Designing a nanobody against a PqqD family protein

The target is a PqqD family protein from Parasphingorhabdus sp.: MQLSGSSKLMHSEDVIFSEIDGETILMDGDLEHYYGMEPVSTEIWKLMNAEISFDGLISQLVKIYEISAEQCKEDITPFLQKLYDRKMIVVAE

The starting nanobody, numbered sequentially rather than by an antibody scheme: QVQLQESGGGLVQAGGSLRLSCAASGNIFGSGDLGWYRQAPGKEREFVAAIVYYGRTNYADSVKGRFTISRDNAKNTVYLQMNSLKPEDTAVYYCASLFLDYWGQGTQVTVSS

Here is the predicted structure of the unmutated complex.
């Protein structure tokens, strides 16, 4: 996955998800596995409910958490990469 | 990167108990669901138990009623209480996040008769 600040992020149309007790539950495309997300990952998922740029996502998260934009970018990029690899999000230039 | 550190393994007599711990640290995004898996010599790695962030649990049939998984989210730590241990429970026990495809180094549990 190649991300720039202007890259657009959103949920894949193929992803099945729900929220139980404030926890986002993502289902594998095989419908064999679910993955529950801790609170910060749930917030990231919710911010992608509508299309958002990578810079826009970082901007929202730094308002919520006391971290620099650089640290936020480093922290969340591996998680976004995993979501992309699992076809749970799409990325457009 | 997430770090998963297992502890609490050792040698115990059949019928005894052990408590394993898995402490998660570092970049924990996506590690909300954690589980225990085990691998005995010459066998495939098998599922033991899993717990979601808010406490729902799942167990392999072979350990139901004997093992209890729990978590302390303030410490980012998951526990496996193993009671009524049998020699067939002898294995290396791994803590893992399947979402992240990340596995700890494992801790040896040996149950002697």

Every structure and every change in binding described here is a computed prediction, not a measurement.

1. Q: Is the F99H variant predicted to bind the target more strongly? A: No, it appears to bind far more weakly. The binder's F99, in CDR3, nestles among the target's Y35, M37, F79, K82, L83 and R86, and its backbone hydrogen-bonds to R86. With histidine there, no reliable binding arrangement emerges. A smaller, polar ring is probably a poor match for this largely greasy pocket. The starting design remains the current lead.

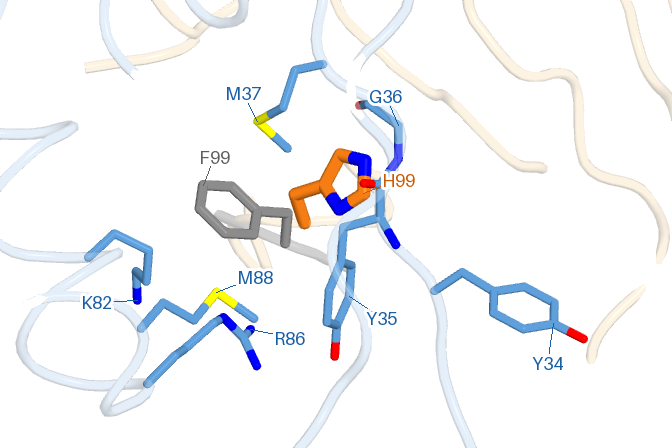
F99H overlaid on the earlier pose near target Y35, M37, K82 and R86, with the old side chain gray, the new one orange and target residues blue. These views use one predicted model apiece and draw its polar contacts as dashes; the text follows the consensus of the predictions, so the two can differ.

2. Q: How is D33W predicted to alter the way the binder recognises the target? A: Recognition worsens sharply. D33, in CDR1, lies against the target's G36 and hydrogen-bonds to its backbone, though it also sits near the like-charged E23. Tryptophan removes that repulsion, yet the complex becomes uncertain. The lost hydrogen bond and the bulk of the ring may outweigh any electrostatic relief.

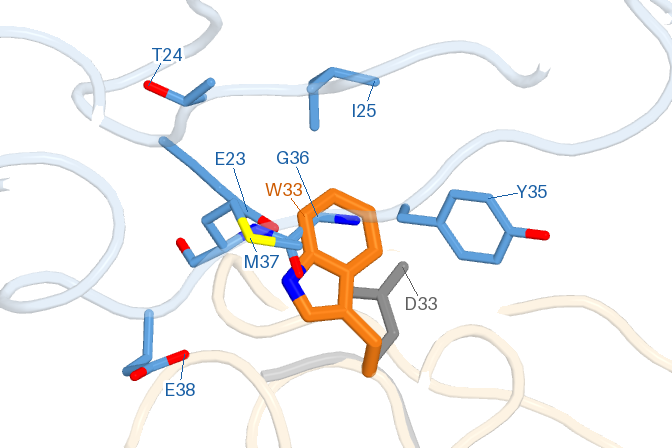
D33W overlaid on the earlier pose, beside target E23, Y35 and G36.

3. Q: Is S31Y likely to be harmful to binding? A: Yes, it is predicted to be harmful. S31, in CDR1, only grazes the target's E38, and tyrosine finds no lasting partner. Elsewhere, the backbones of binder Y53 and Y54 gain hydrogen bonds to target E23, and D33 moves away from that charge. But F29 loses its packing on target F79, and D33 its packing on G36, suggesting an unfavorable shift of CDR1.

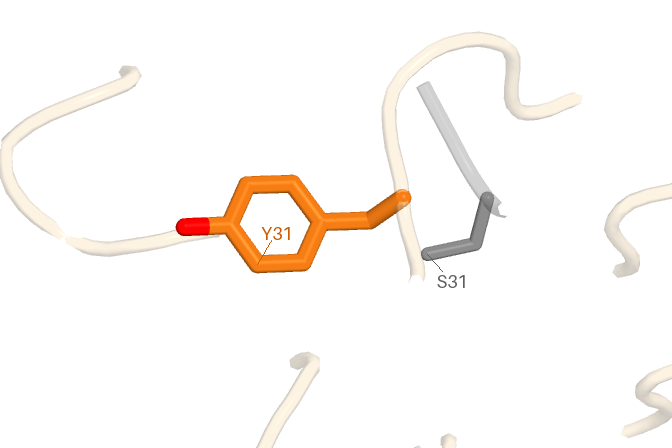
S31Y, with no target residue close enough to be drawn.

4. Q: True or false: F99I would be expected to cost the binder some of its binding. A: True, and the predicted loss is large. Isoleucine keeps this CDR3 position hydrophobic, but the pocket around target Y35, M37 and F79 no longer holds the binder in a well-defined position. Greasiness alone seems insufficient, and the flat shape and reach of phenylalanine probably matter too.

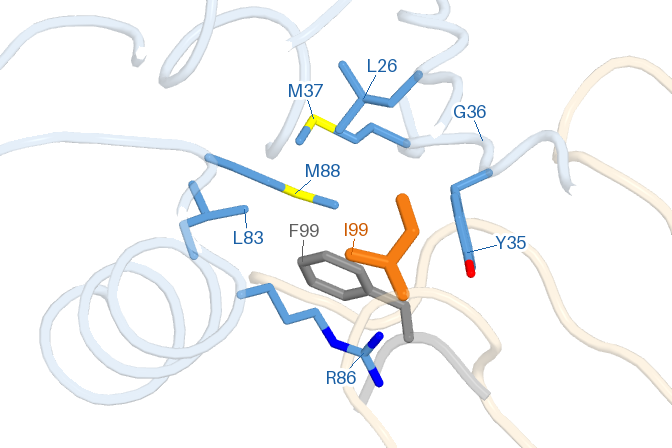
F99I among target L26, Y35, M37, L83, R86 and M88.

5. Q: Is predicted binding diminished in the G32R variant? A: Yes, it is diminished. G32, in CDR1, lightly brushes the target's G36 and E38. Arginine could in principle pair with that glutamate, but the variant cannot be placed on the target with confidence. The loop may need glycine's small size or backbone freedom here.

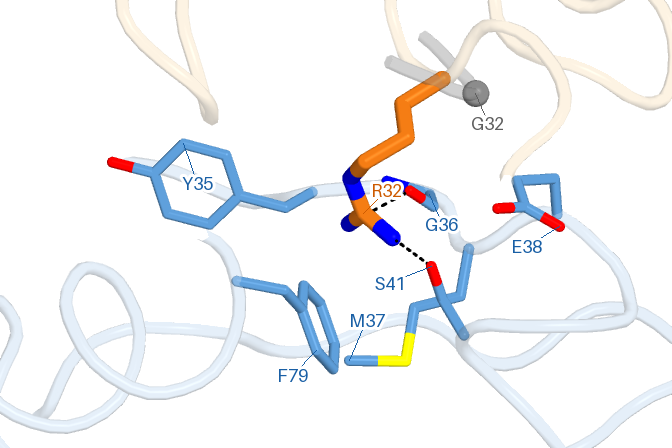
G32R with target Y35, G36, M37, E38, S41 and F79.

6. Q: Is the Y53Q variant predicted to bind more strongly? A: No, it appears to bind much more weakly. Y53, in CDR2, rests on the target's E38 and P39, and with glutamine the binding arrangement is unclear. Aromatic rings often stack well against proline, and a flexible amide probably cannot supply the same broad surface.

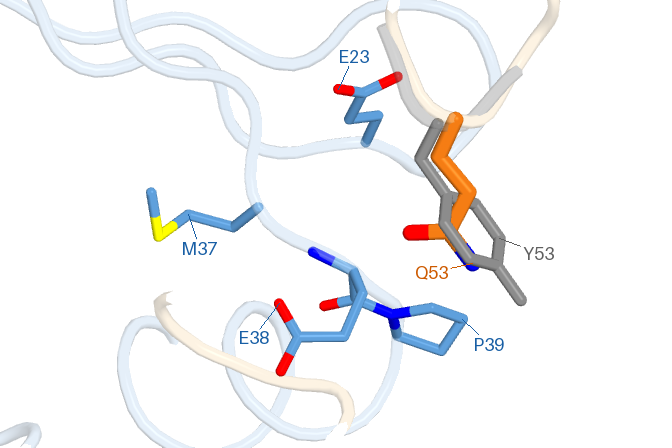
Y53Q overlaid on the earlier pose, near target E38 and P39.

7. Q: What does S31H do to predicted recognition of the target? A: Recognition becomes much worse. The binder gives up only serine's glancing contact with target E38, yet no dependable complex emerges. That contact cannot explain so large a loss. Taken with S31Y, the result suggests that CDR1 accommodates a ring poorly at this position.

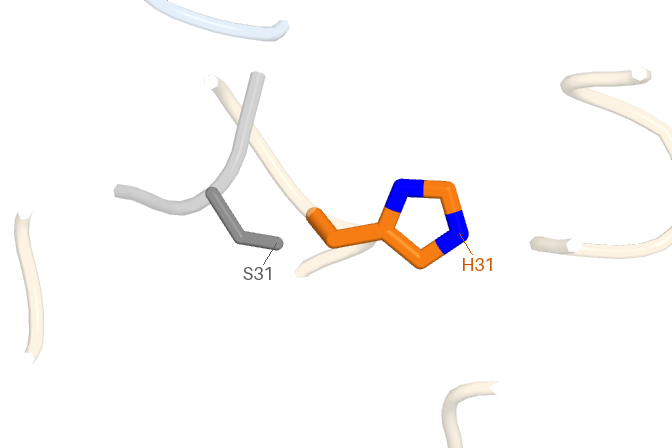
S31H, with no target residue within drawing range.

8. Q: Is G32K likely to harm binding? A: Yes, the predicted harm is severe. Like arginine, lysine puts a long, positive side chain where glycine just reaches the target's G36 and E38, and again the binder's placement is uncertain. A nearby opposite charge seems to be of little use if the loop cannot fit the side chain.

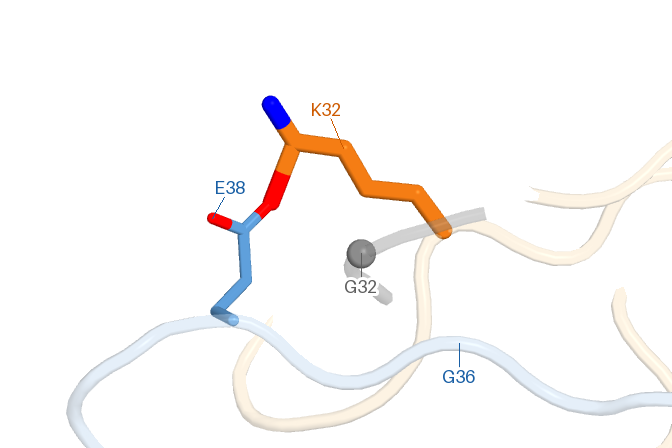
G32K beside target G36 and E38.

9. Q: True or false: F29V would cost the binder some of its predicted binding. A: False; it is predicted to gain a great deal. F29, in CDR1, presses against the target's V40, D75, I76 and F79, while valine keeps only V40 and F79. Meanwhile, the binder's G32 backbone gains a hydrogen bond to target E38, and its R56 forms a salt bridge with E23. A smaller hydrophobic residue may let the binder settle more snugly. The F29V variant becomes the current lead.

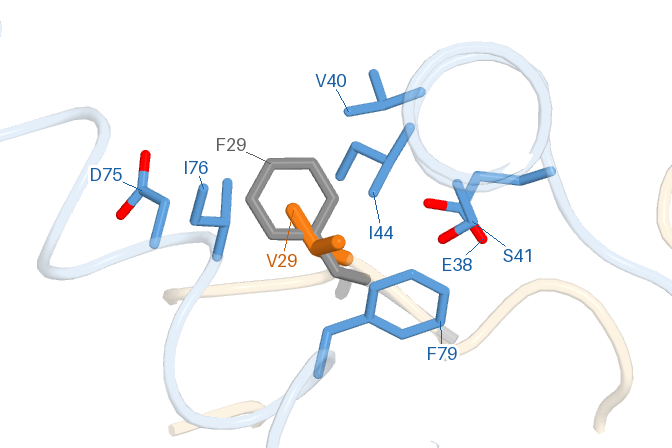
F29V among target V40, I44, D75, I76 and F79.

10. Q: Does I28N diminish predicted binding? A: Yes, greatly, compared with the new lead. I28, in CDR1, makes only marginal contact with the target's E38, but asparagine leaves the complex poorly defined. The contacts do not explain this. Isoleucine may help shape the loop that presents its neighbors N27 and V29.

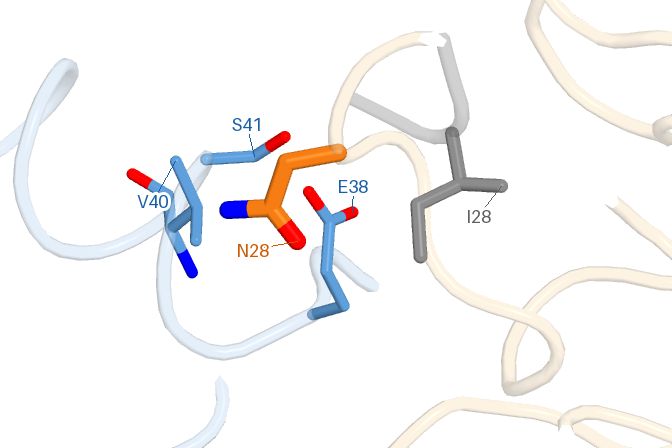
I28N overlaid on the earlier pose, near target E38, V40 and S41.

11. Q: Is the R56V variant predicted to bind more strongly? A: No, it appears comparable. R56, in CDR2, loses its salt bridge to the target's E23, and valine makes no consistent contact. Binder D33 picks up packing on target Y35, while F99 loses a contact it has with M88 in the current lead. The salt bridge seems dispensable, as exposed ones often are. The swap is not kept.

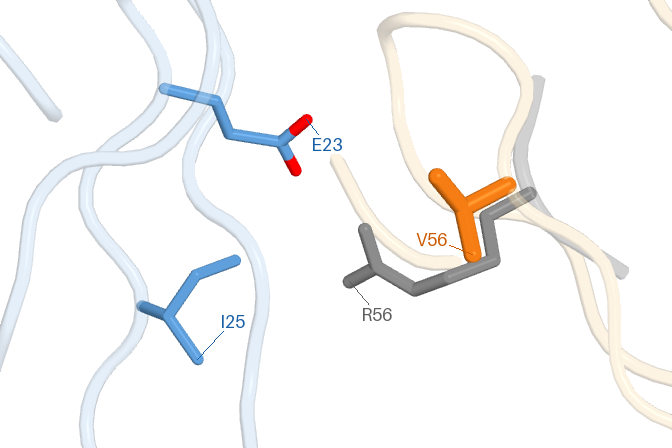
R56V near target E23 and I25.

12. Q: How is F99Y expected to change recognition of the target? A: Recognition deteriorates badly. Tyrosine adds just a hydroxyl to the CDR3 ring that sits among target Y35, M37, F79, L83 and M88, yet no trustworthy arrangement results. The pocket may lack either room for that group or a hydrogen-bonding partner for it.

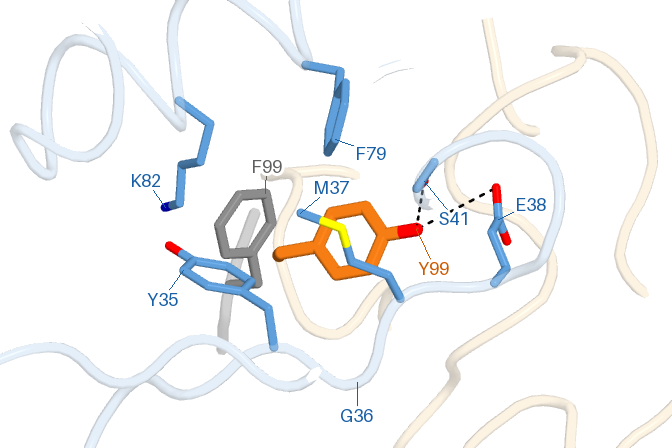
F99Y with target Y35, M37, E38, S41, F79 and K82.

13. Q: Is L100D likely to be harmful to binding? A: Yes, it is predicted to be very harmful. L100, in CDR3, skims the target's K82. Aspartate only skims K82 and R86, forming no salt bridge despite their positive charges. Binder V29 also loses its packing on target V40, G32 its hydrogen bond to E38, and F99 its contact with M88. The disturbance apparently spreads across the interface.

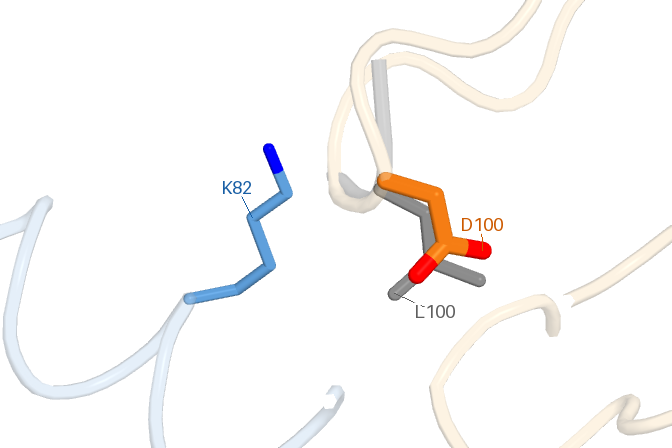
L100D beside target K82.

14. Q: True or false: D101S would be expected to cost some binding. A: True, much of the predicted binding is lost. D101, in CDR3, lies at the fringe of the target's K82 and R86, and with serine the complex is unresolved. Such faint contacts leave the cause open. Aspartate may offer longer-range attraction to those basic residues, or support the shape of CDR3.

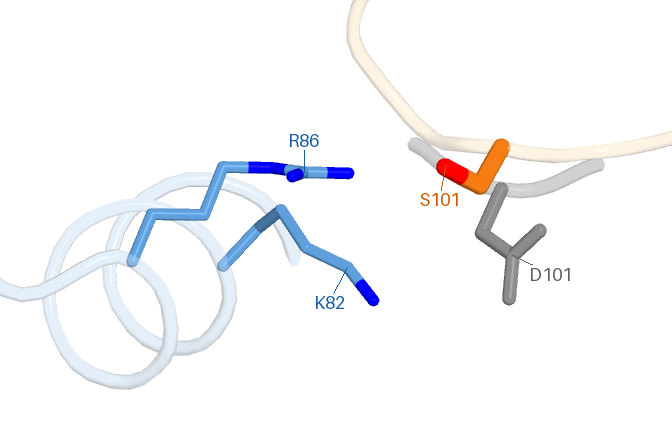
D101S overlaid on the earlier pose, near target K82 and R86.

15. Q: Is predicted binding diminished in the Y54R variant? A: No, it is enhanced. Y54, in CDR2, leans on the target's G22 and E23. Arginine packs against D21 and E23 and hydrogen-bonds to the D21 backbone, while its own backbone bonds to E23. Binder D33 gains packing on target Y35, and R56 gives up its salt bridge to E23. A long, positive hydrogen-bond donor plausibly suits this acidic turn. Y54R joins F29V in the current lead.

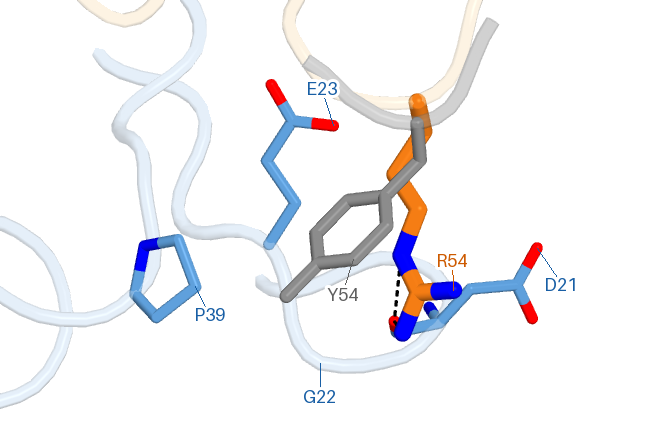
Y54R with target D21, G22, E23 and P39.

16. Q: Is the F99R variant predicted to bind more strongly? A: No, it appears far weaker. Arginine replaces the CDR3 ring with a charged group in a hydrophobic pocket bordered by the target's positive K82 and R86, and no convincing complex forms. Burial and repulsion may both contribute, although the uncharged replacements suggest that losing phenylalanine's fit is costly in itself.

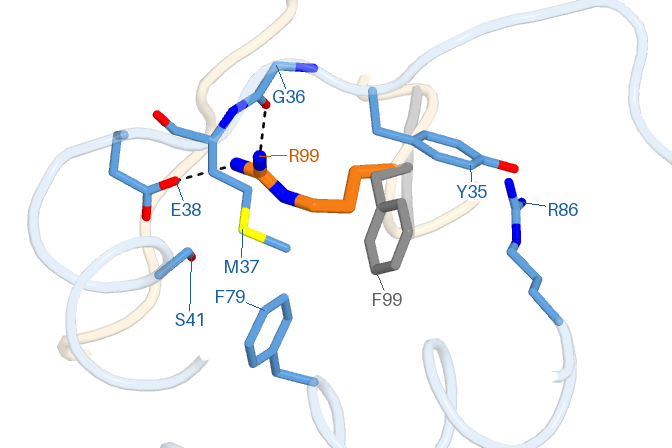
F99R with target Y35, M37, E38, F79 and R86.

The best design overall carries F29V and Y54R. It has a confidently modelled interface and is predicted to bind far better than the starting nanobody: QVQLQESGGGLVQAGGSLRLSCAASGNIVGSGDLGWYRQAPGKEREFVAAIVYRGRTNYADSVKGRFTISRDNAKNTVYLQMNSLKPEDTAVYYCASLFLDYWGQGTQVTVSS

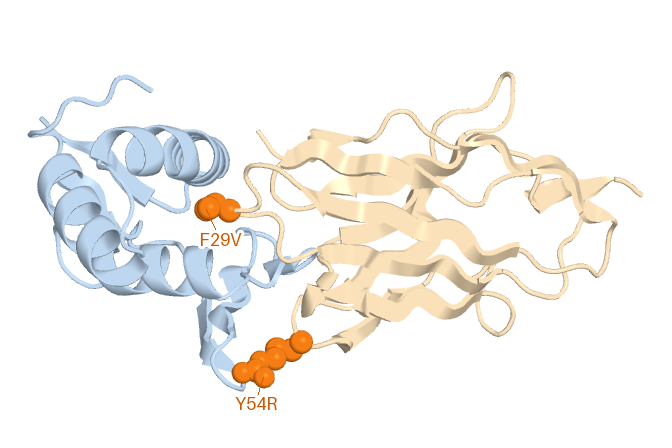
The final complex, with the target pale blue, the binder pale orange and the F29V and Y54R side chains as orange spheres.

So what does this target want? The predictions favor phenylalanine at binder position 99, filling the pocket around target Y35, M37, F79, L83 and M88; histidine, isoleucine, tyrosine and arginine all fare much worse. They favor a compact hydrophobic valine at 29 against target V40 and F79, tyrosine at 53 over E38 and P39, and arginine at 54 along D21 and E23. The binder's R56 appears optional.

CDR1 supplies much of the modelled hydrogen bonding: N27 to the backbone of target D75, D33 to the backbone of G36, and the backbones of G30 and G32 to E38, with G30 also reaching S41. The predictions favor keeping binder positions 31 to 33 small, and retaining I28, L100 and D101 despite their modest contacts. They argue against assuming that a nearby opposite charge is enough, since positive residues at 32 and aspartate at 100 all weaken predicted binding.